# DUF669 domain-containing protein (Bacteria): minibinder interface notes

Target sequence: MQLNNFDANTVQPAGEFTALPEGTYVVCITDSEERETKSGNGHYLQMTLEVIDGDFEGRLLWARLNLDNPSAKAVQIAKGQLSAICRAVEVMIPQDSSELHDIPLCVKVKQREYEGTMRNEVAAFKPVSTAEKAPGNVSVNDSAPWAK

Starting design: SLGYSSEEIFEEFVKMQKRWAAVGFVLSEEEIREIARKALERLQEIFESDDPELEELKELLRNDPKALRRAMRRLLYKEVVAFSQ

Here is the predicted structure of the unmutated complex.
Amino acid sequence: MQLNNFDANTVQPAGEFTALPEGTYVVCITDSEERETKSGNGHYLQMTLEVIDGDFEGRLLWARLNLDNPSAKAVQIAKGQLSAICRAVEVMIPQDSSELHDIPLCVKVKQREYEGTMRNEVAAFKPVSTAEKAPGNVSVNDSAPWAK
Amino acid sequence: SLGYSSEEIFEEFVKMQKRWAAVGFVLSEEEIREIARKALERLQEIFESDDPELEELKELLRNDPKALRRAMRRLLYKEVVAFSQ
Repeated sequence: MQLNNFDANTVQPAGEFTALPEGTYVVCITDSEERETKSGNGHYLQMTLEVIDGDFEGRLLWARLNLDNPSAKAVQIAKGQLSAICRAVEVMIPQDSSELHDIPLCVKVKQREYEGTMRNEVAAFKPVSTAEKAPGNVSVNDSAPWAK
Repeated sequence: SLGYSSEEIFEEFVKMQKRWAAVGFVLSEEEIREIARKALERLQEIFESDDPELEELKELLRNDPKALRRAMRRLLYKEVVAFSQ
């Protein structure tokens, strides 16, 4: 097949992803699912988060809460994270994780190197009133070109 | 297909905003309905657009109810924030 001097420098390679810049993002929980750990010794709540404002709106983030784990320390950490989420969305006594969905909250996002790649970590969950500028964006009010 | 009428989408925008009152988006019933109408208009504008860059988005929204719900949340958030300014 002739490639006619195809210039790879002008085309983004398929499958390349960059982690979100570190900072604070306005998100909603879009989905949550209980999953069994790989070892089968427990379960975690996997939460899918979507950025709803700024230059990175539509990007996804994930958090895993080890609410059923042999390690008491892991469970305590997960309960603390769940408590912060509940406080951030003002649902203090949820019967089901779906009650936390579709409500704006703020998350602190970090980058962590794992096996040679940069990955995002959700480090904190906060009320939407604590939104601050992400490194590549002015948060509230004036960013996405397609929005207006 | 979407599985929703315009009236159902409007009422979903109203329901979402009422849930958001607890996190600080406190609005009157009249304000909630005005914002829901505007958000519905923004969604309809996407479907009515001739912009070829939107064709993939329109097809996704027609065929994936979860994608539609995500788009609704993003549009609604923008309208709520814009109204508060």

Structures and binding effects alike are computed, the effects coming from a structure prediction model's scoring of the interface; none of them is measured.

## Helix 4 over the strands, and Arg19

The first mutant takes the starting design as its parent and carries three helix 4 substitutions: Arg74 to Lys, Leu75 to Ile and Glu79 to Ile. Arg74 forms a salt bridge with the target's Glu50 and packs against Ile52 and Glu57; Leu75 and Glu79 have no lasting contact with the target. The mutant is predicted to bind more weakly, so the parent stays. Lys74 keeps the salt bridge and adds Trp146, which Ile75 also touches, while Ile79 reaches nothing. These contacts do not explain the loss.

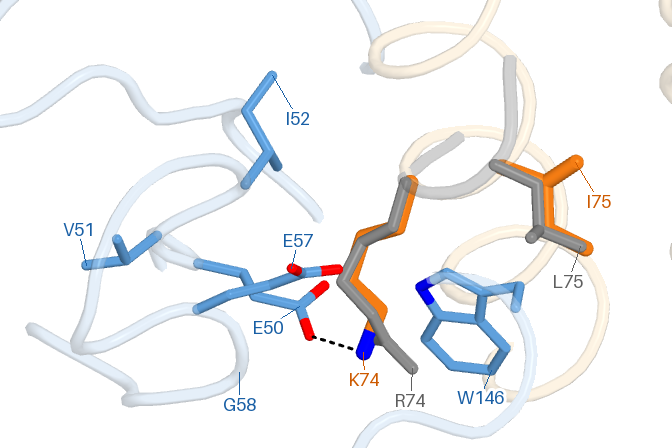
Binder Arg74 to Lys and Leu75 to Ile, with the old side chains in gray, the new ones in orange and target residues Glu50, Ile52, Glu57 and Trp146 in blue. Each close-up shows one of several predicted models, with close polar atoms joined by dashes; the text goes by what most predictions agree on, which may be fewer bonds.

The next mutant combines Gly24 to Phe, at the end of helix 1, with Arg73 to Val on helix 4. Gly24 makes no steady contact; Arg73 pairs with the target's Asp102 and lies against Cys28 and Thr30. Together the substitutions are predicted to be highly advantageous, and this mutant becomes the parent. Phe24 now covers Pro104 and Val128, taking over from the neighboring Phe25, which loses both. Val73 keeps only a packing contact with Asp102. The binder also shifts, and Arg74 gains a salt bridge with Glu57. The added hydrophobic surface at position 24 probably helps, though the two substitutions are not separated.

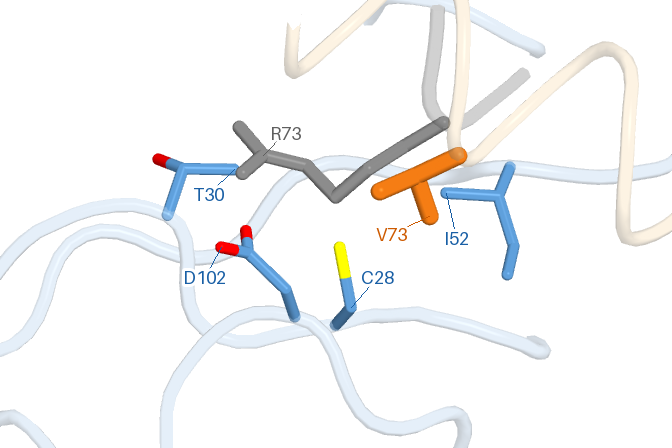
Binder Arg73 to Val, shown with target residues Cys28, Thr30, Ile52 and Asp102.

Arg19 to Gln, on helix 1, is paired with Lys66 to Arg, on helix 4. Arg19 hydrogen-bonds to the backbone of the target's Glu99 and His101 and packs on Ile103, whereas Lys66 only grazes Asp31. This mutant is predicted to bind more weakly and is set aside. Arg66 does form a salt bridge with Asp31, but Gln19 loses every steady contact. The shorter, uncharged Gln likely cannot replace Arg19, and the gain at Asp31 does not make up the difference.

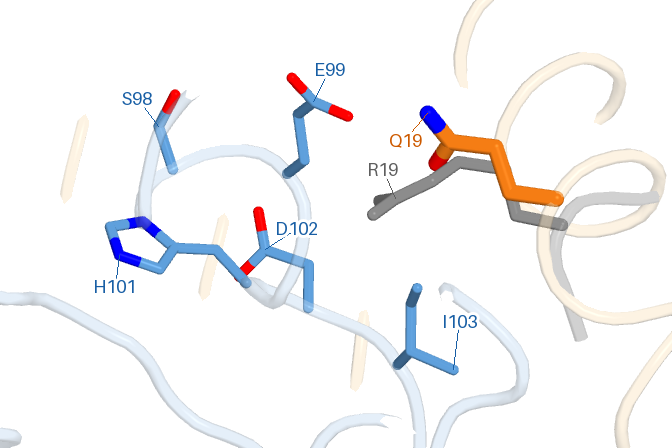
Binder Arg19 to Gln, beside target residues Glu99, His101, Asp102 and Ile103.

Three substitutions away from the target follow: Gln44 to Lys and Glu48 to Ala on helix 2, and Pro65 to Glu at helix 4. None of the old residues touches the target. The combination is predicted to be advantageous, and it replaces the parent. The new residues make no target contact either; the one visible change is a salt bridge between the binder's Lys66 and the target's Asp31. Whether that accounts for the gain is unclear.

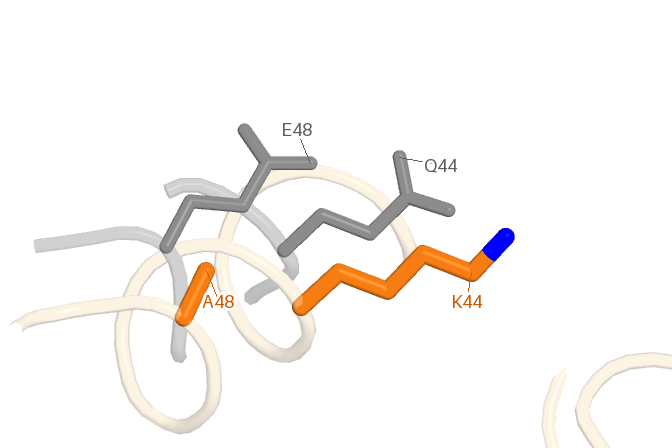
Binder Gln44 to Lys and Glu48 to Ala, with no target residue close enough to be drawn.

## The Pro104 patch and the helix 1 face

Phe24 to Gln is tested with Tyr77 to Leu and Lys78 to Thr, both on helix 4. In the parent, Phe24 packs on Pro104 and Val128, Tyr77 spans Val26, Ile52, Asp53 and Pro104, and Lys78 pairs with Glu57. The result is predicted to be severely damaging, and the parent is kept. Gln24 hydrogen-bonds to the backbone of Pro104 and still touches Val128, but Leu77 retains only Ile52 and Thr78 loses the salt bridge. The binder shifts, with new contacts at Pro145. Losing the broad aromatic side chain of Tyr77 is a likely contributor, though all three sites change at once.

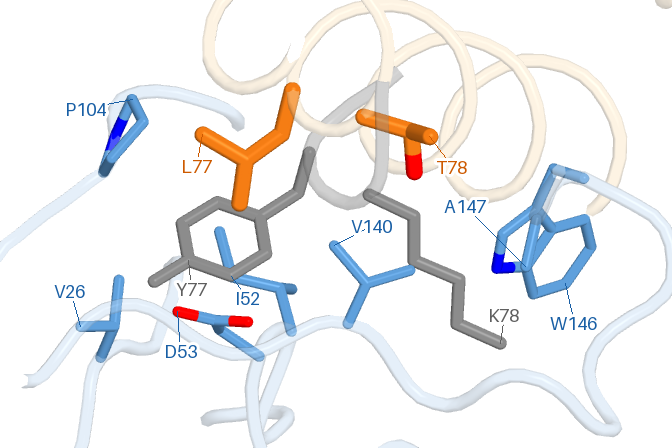
Binder Tyr77 to Leu and Lys78 to Thr, near target residues Val26, Ile52, Asp53, Pro104 and Trp146.

On helix 1, Ala22 becomes Arg and Val23 becomes Thr, while Lys66 on helix 4 becomes Ser. Ala22 packs on the target's Glu90; Val23 covers Val89, Glu90 and Ile103; Lys66 pairs with Asp31. Predicted binding is weaker, and the parent does not change. Arg22 makes only slight contact with Glu90 despite its opposite charge, Thr23 has little hold on Val89 and Glu90, and Ser66 cannot form the salt bridge. Thr is more polar than Val, which probably suits this hydrophobic contact less well.

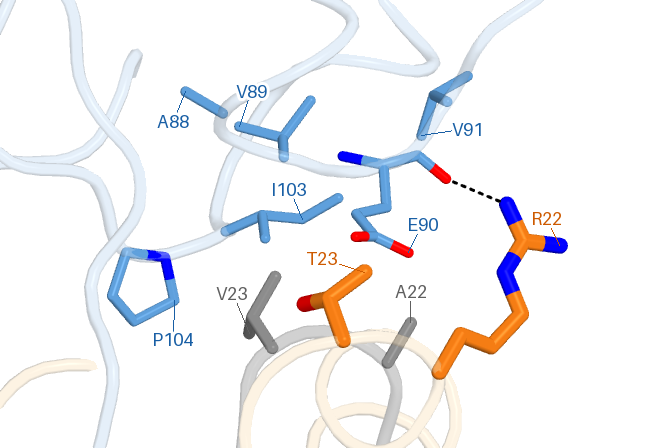
Binder Val23 to Thr and Ala22 to Arg, facing target residues Val89, Glu90 and Ile103.

## Arg19, Trp20 and the helix 4 charges

The next mutant removes three arginines: Arg19 to Ala, Arg69 to Glu and Arg74 to Gln. Arg19 holds the backbone of Glu99 and His101, Arg69 pairs with Asp102, and Arg74 bridges both Glu50 and Glu57. The change is predicted to be severely damaging and is not carried forward. The binder no longer settles into a reliable placement, so no new contacts can be read. Losing positive charge opposite three acidic target residues is the probable cause, shared among the sites in an unknown proportion.

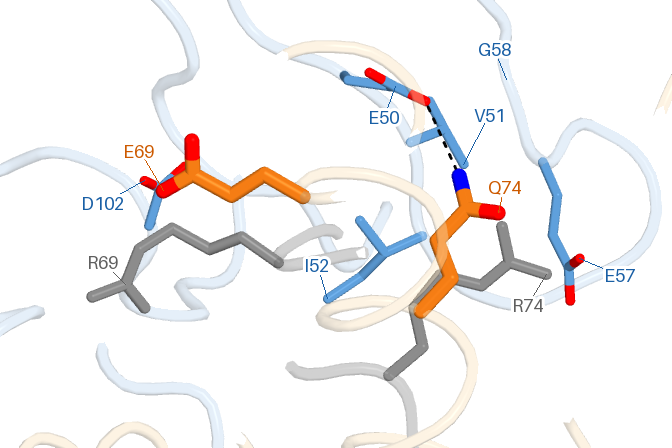
Binder Arg74 to Gln and Arg69 to Glu, with target residues Glu50, Ile52, Glu57 and Asp102.

Arg19 to Asp comes with two helix 4 substitutions, Lys78 to Asn and Val81 to Phe. Arg19 and Lys78 have their usual partners, the Glu99 and His101 backbone and Glu57; Val81 has none. Much weaker binding is predicted, and the parent remains in place. Asp19 keeps only a faint contact with Ile103, Asn78 hydrogen-bonds to the backbone of Trp146 instead of pairing with Glu57, and Phe81 just brushes Lys133. The binder moves toward Pro145. Reversing the charge at position 19 likely contributes, but it is not isolated.

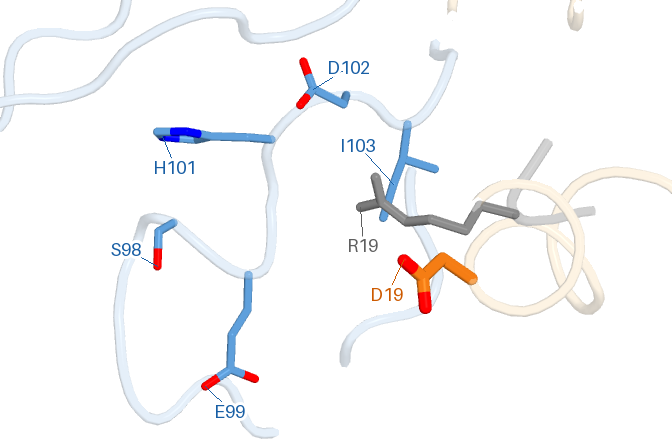
Binder Arg19 to Asp, with target residues Glu99, His101, Asp102 and Ile103.

Trp20 to Val, on helix 1, is combined with Phe25 to Gln in the loop that follows. Trp20 hydrogen-bonds to the backbone of Asp102 and packs on Ile103 and Pro104; Phe25 is free of the target in this parent. The pair is predicted to be severely damaging, so the parent carries on. Val20 keeps Pro104 alone, and Gln25 adds nothing. As the binder shifts, Val23, Phe24 and Arg69 each lose a contact, while Trp146 gains several. The small Val probably cannot fill the place of the large aromatic Trp.

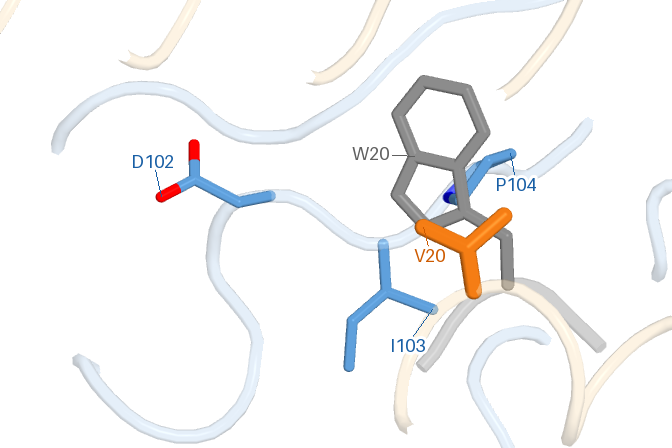
Binder Trp20 to Val, beside target residues Asp102, Ile103 and Pro104.

A milder exchange, Arg19 to Lys, is joined by Arg69 to Glu and Gln85 to Pro at the chain's end. Arg19 and Arg69 start with their familiar contacts, and Gln85 has none. This mutant, too, is predicted to bind far more weakly, leaving the parent as it is. Lys19 keeps the backbone of His101 and the packing on Ile103 but loses Glu99. Glu69 sits close to Asp102, where like charges should repel, the likelier source of much of the loss. Lys66 also loses Asp31.

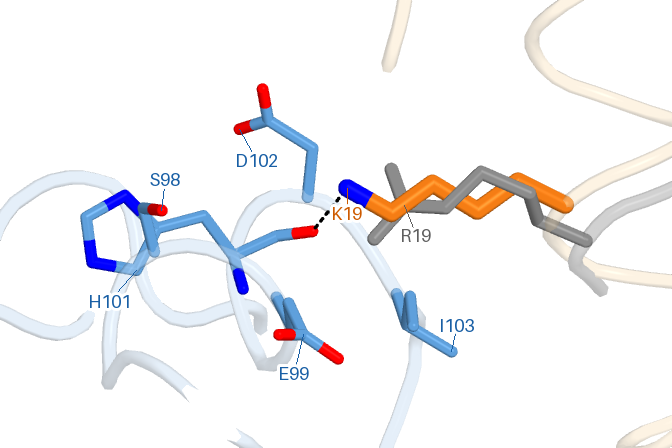
Binder Arg19 to Lys, near target residues Glu99, His101 and Ile103.

Helix 4 then takes Arg70 to Glu, Arg74 to Asn and Tyr77 to Phe. Arg70 packs on Thr30 and pairs with Glu50, Arg74 pairs with Glu50 and Glu57, and Tyr77 covers Val26, Ile52, Asp53 and Pro104. The mutant is predicted to be severely damaging, and the parent stands. Its placement on the target is too uncertain for any contact to be trusted. A negative charge at position 70, facing Glu50, is a plausible cause, but the share of Phe77 cannot be judged.

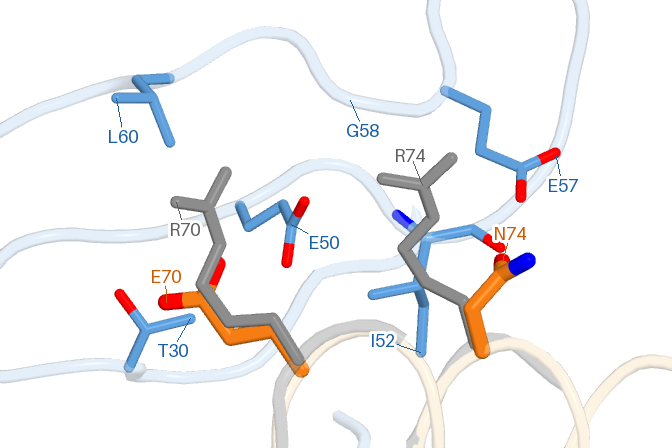
Binder Arg70 to Glu and Arg74 to Asn, laid onto the parent's placement, with target residues Thr30, Glu50, Ile52 and Glu57.

## The turn after helix 1 and its neighbors

Glu12 to Gly on helix 1, Phe25 to Gly in the loop and Phe47 to Met on helix 2 all replace residues without steady target contacts. Together they are predicted to be advantageous, and the mutant becomes the new parent. None of the new residues touches the target. The binder shifts a little and Val23 loses Ile103, so the contacts leave the improvement unexplained.

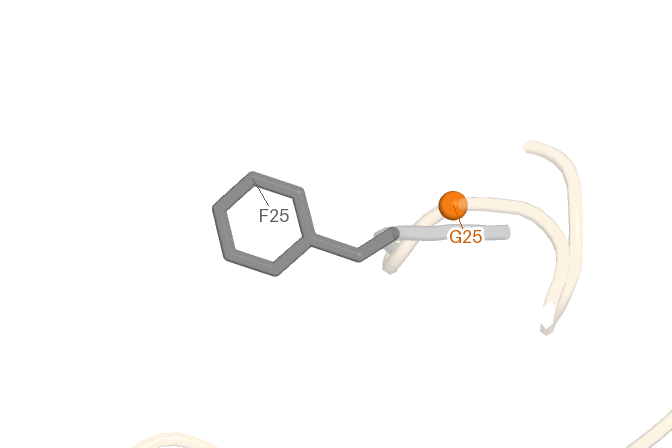
Binder Phe25 to Gly, with no target residue close enough to be drawn.

Phe24 to Arg is now combined with Leu57 to Glu on helix 3 and Arg74 to Lys. Phe24 packs on Pro104 and Val128, Leu57 on Trp146, and Arg74 on Trp146 and Ile52 while pairing with Glu50 and Glu57. The set is predicted to be tolerated, with binding about the same, and the parent is retained. Arg24 forms a salt bridge with Glu90, Glu57 of the binder touches nothing, and Lys74 keeps Glu50 but not the Glu57 salt bridge. The new charge pairing may offset some of the lost hydrophobic contact.

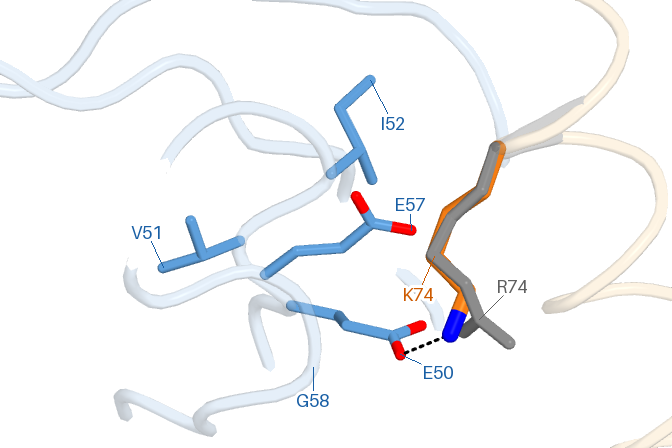
Binder Arg74 to Lys, with target residues Glu50, Ile52 and Glu57.

Ala22 to Gly and Val23 to Phe on helix 1 join Arg74 to Glu on helix 4. Ala22 packs on Glu90, Val23 on Val89, Glu90 and Val128, and Arg74 holds its two acidic partners. Predicted binding is far weaker, and the mutant is dropped. Phe23 reaches more of the target, including Ile103 and Pro104, yet Phe24 loses Pro104. Glu74 now lies near Glu57, and this repulsion probably outweighs the added aromatic contact.

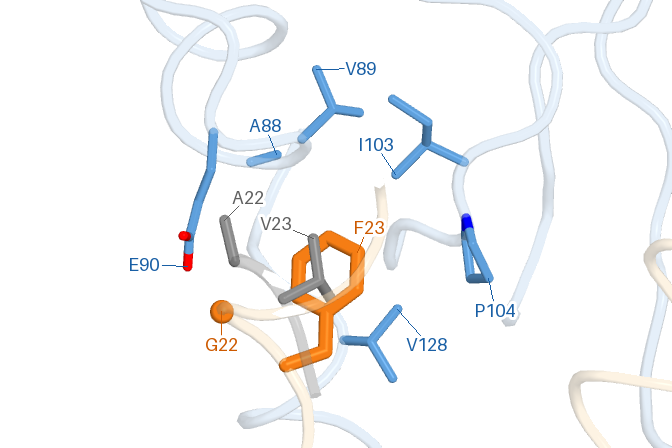
Binder Val23 to Phe and Ala22 to Gly, facing target residues Val89, Glu90, Ile103, Pro104 and Val128.

Another Phe24 to Arg mutant adds Gln or Arg elsewhere: Lys44 to Gln on helix 2 and Val73 to Arg on helix 4. Val73 packs on Cys28, Ile52 and Asp102, while Lys44 is clear of the target. The combination is predicted to be severely damaging; the parent holds. Arg73 pairs with Glu50 and Asp102 but loses Ile52, and Arg24 hydrogen-bonds to the backbone of Glu90. Charge at position 73 likely costs hydrophobic contact that the new pairings do not repay.

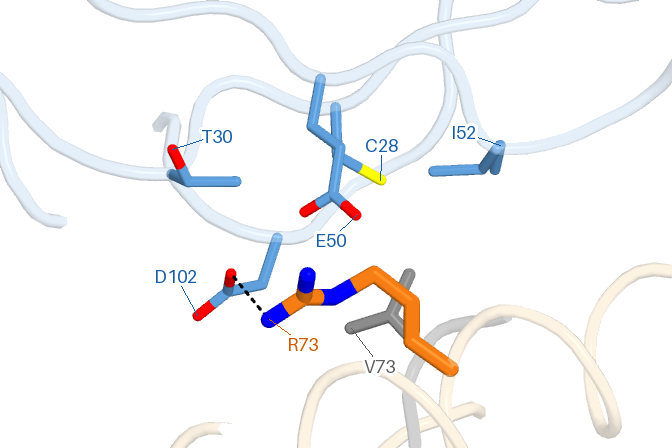
Binder Val73 to Arg, with target residues Cys28, Glu50, Ile52 and Asp102.

## Helices 3 and 4 beside Trp146

Glu53 to Trp on helix 3 accompanies Arg69 to Ala and Arg74 to Val. Glu53 is idle at the interface, whereas the two arginines pair with Asp102 and with Glu50 and Glu57. Much weaker binding is predicted, and the parent is unchanged. Trp53 finds Gln12 of the target, but Ala69 touches nothing and Val74 keeps only Ile52 and Glu57. Loss of the salt bridges is the likely reason.

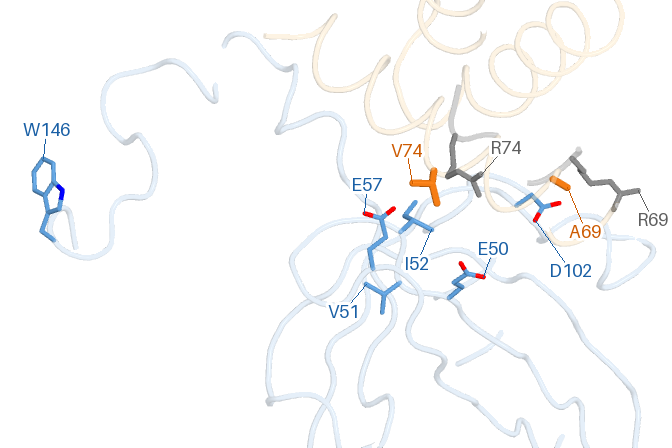
Binder Arg74 to Val and Arg69 to Ala, near target residues Glu50, Ile52, Glu57, Asp102 and Trp146.

Phe24 to Tyr is set alongside Leu54 to Ile and Leu57 to Phe, both on helix 3. Phe24 covers Pro104 and Val128, Leu57 packs on Trp146, and Leu54 has no steady partner. The mutant is predicted to bind more weakly, and the parent is kept. Tyr24 preserves both of its contacts, while Phe57 loses Trp146. That lost packing may matter, but it does not settle the cause.

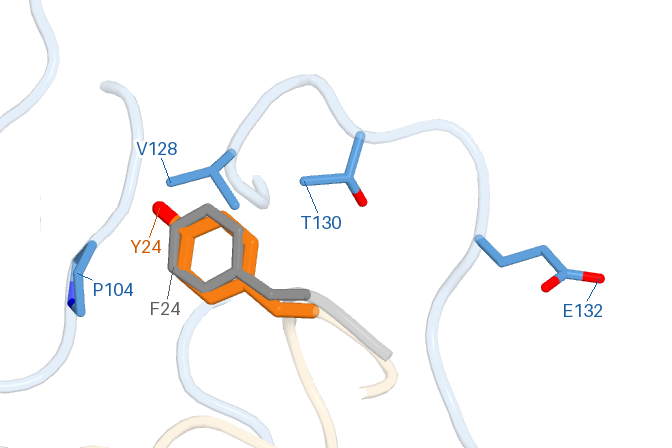
Binder Phe24 to Tyr, with target residues Pro104 and Val128.

Phe24 to Arg and Val73 to Arg appear together again, now with Leu54 to Lys. The first two replace the same hydrophobic contacts as before, and Leu54 has none to lose. Severe damage is predicted, and the parent stays. Arg24 pairs with Glu90 and Arg73 with Asp102, but Val23 gives up Val89 and Glu90. As before, the added charges probably fail to repay the lost hydrophobic packing.

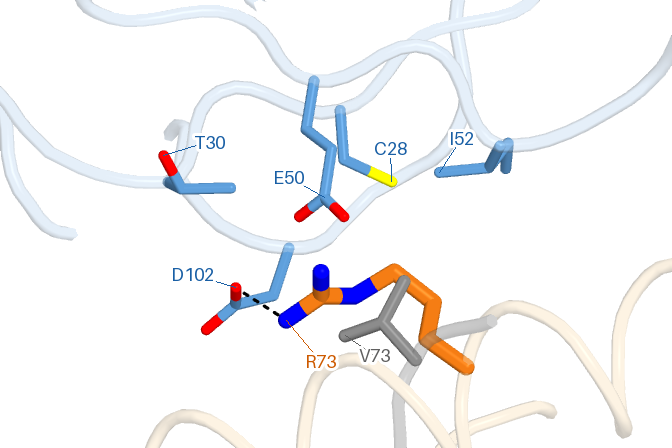
Binder Val73 to Arg, beside target residues Cys28, Ile52 and Asp102.

Arg19 to Glu and Arg74 to Phe change one site on each main helix. Arg19 holds the backbone of Glu99 and His101; Arg74 pairs with Glu50 and Glu57 and packs on Ile52 and Trp146. The pair is predicted to be severely damaging and is not carried forward. Glu19 has no steady contact, and Phe74 packs on Ile52 and Glu57 without either salt bridge. An uncharged ring likely cannot replace a positive side chain between two acids.

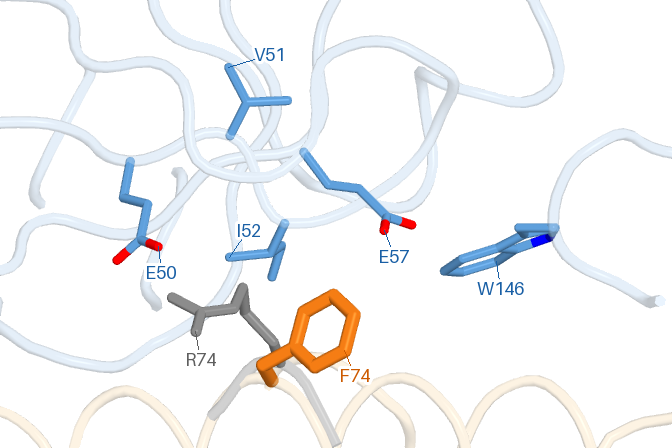
Binder Arg74 to Phe, with target residues Glu50, Ile52, Glu57 and Trp146.

The overall best is therefore the parent formed by Glu12 to Gly, Phe25 to Gly and Phe47 to Met, on top of the earlier accepted substitutions. It is predicted to bind far more tightly than the starting design.

Final design: SLGYSSEEIFEGFVKMQKRWAAVFGVLSEEEIREIARKALERLKEIMASDDPELEELKELLRNDEKALRRAMVRLLYKEVVAFSQ

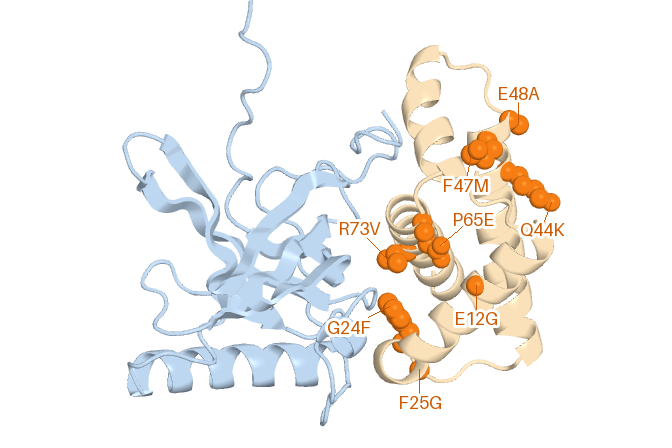
The whole final complex, with the target in pale blue, the binder in pale orange and side chains changed from the start as orange spheres.

## What this target wants from a binder

The predictions favor positive side chains on helix 4 facing the target's acidic residues: Arg69 for Asp102, Arg70 for Glu50, and Arg74 between Glu50 and Glu57. Lys is sometimes tolerated at 74, but mutants with neutral or negative residues there are all predicted to be much weaker. Lys78 for Glu57 and Lys66 for Asp31 fit the same pattern with less certainty.

On helix 1, they favor Arg19 against the backbone of Glu99 and His101. Every mutant that replaces it, even with Lys, is predicted to be weaker, though always alongside another substitution. Large aromatics are favored at Trp20 and Tyr77, around Ile103, Pro104 and Ile52, again without a test of either alone.

Small hydrophobic residues suit positions 22, 23 and 73, near Glu90, Val89 and Cys28. Arg at 73 is best avoided: it is present in both severely weakened mutants that also carry Arg24, whereas Arg24 without it is tolerated in another combination. Phe24 is a sound choice over Pro104 and Val128, but not a strict requirement. Leu57 against Trp146 looks similarly adaptable.

Above all, the predictions advise against negative charge at 19, 69, 70 or 74. Residues away from the interface can still matter, since two improved combinations change only such positions, for reasons the contacts do not reveal.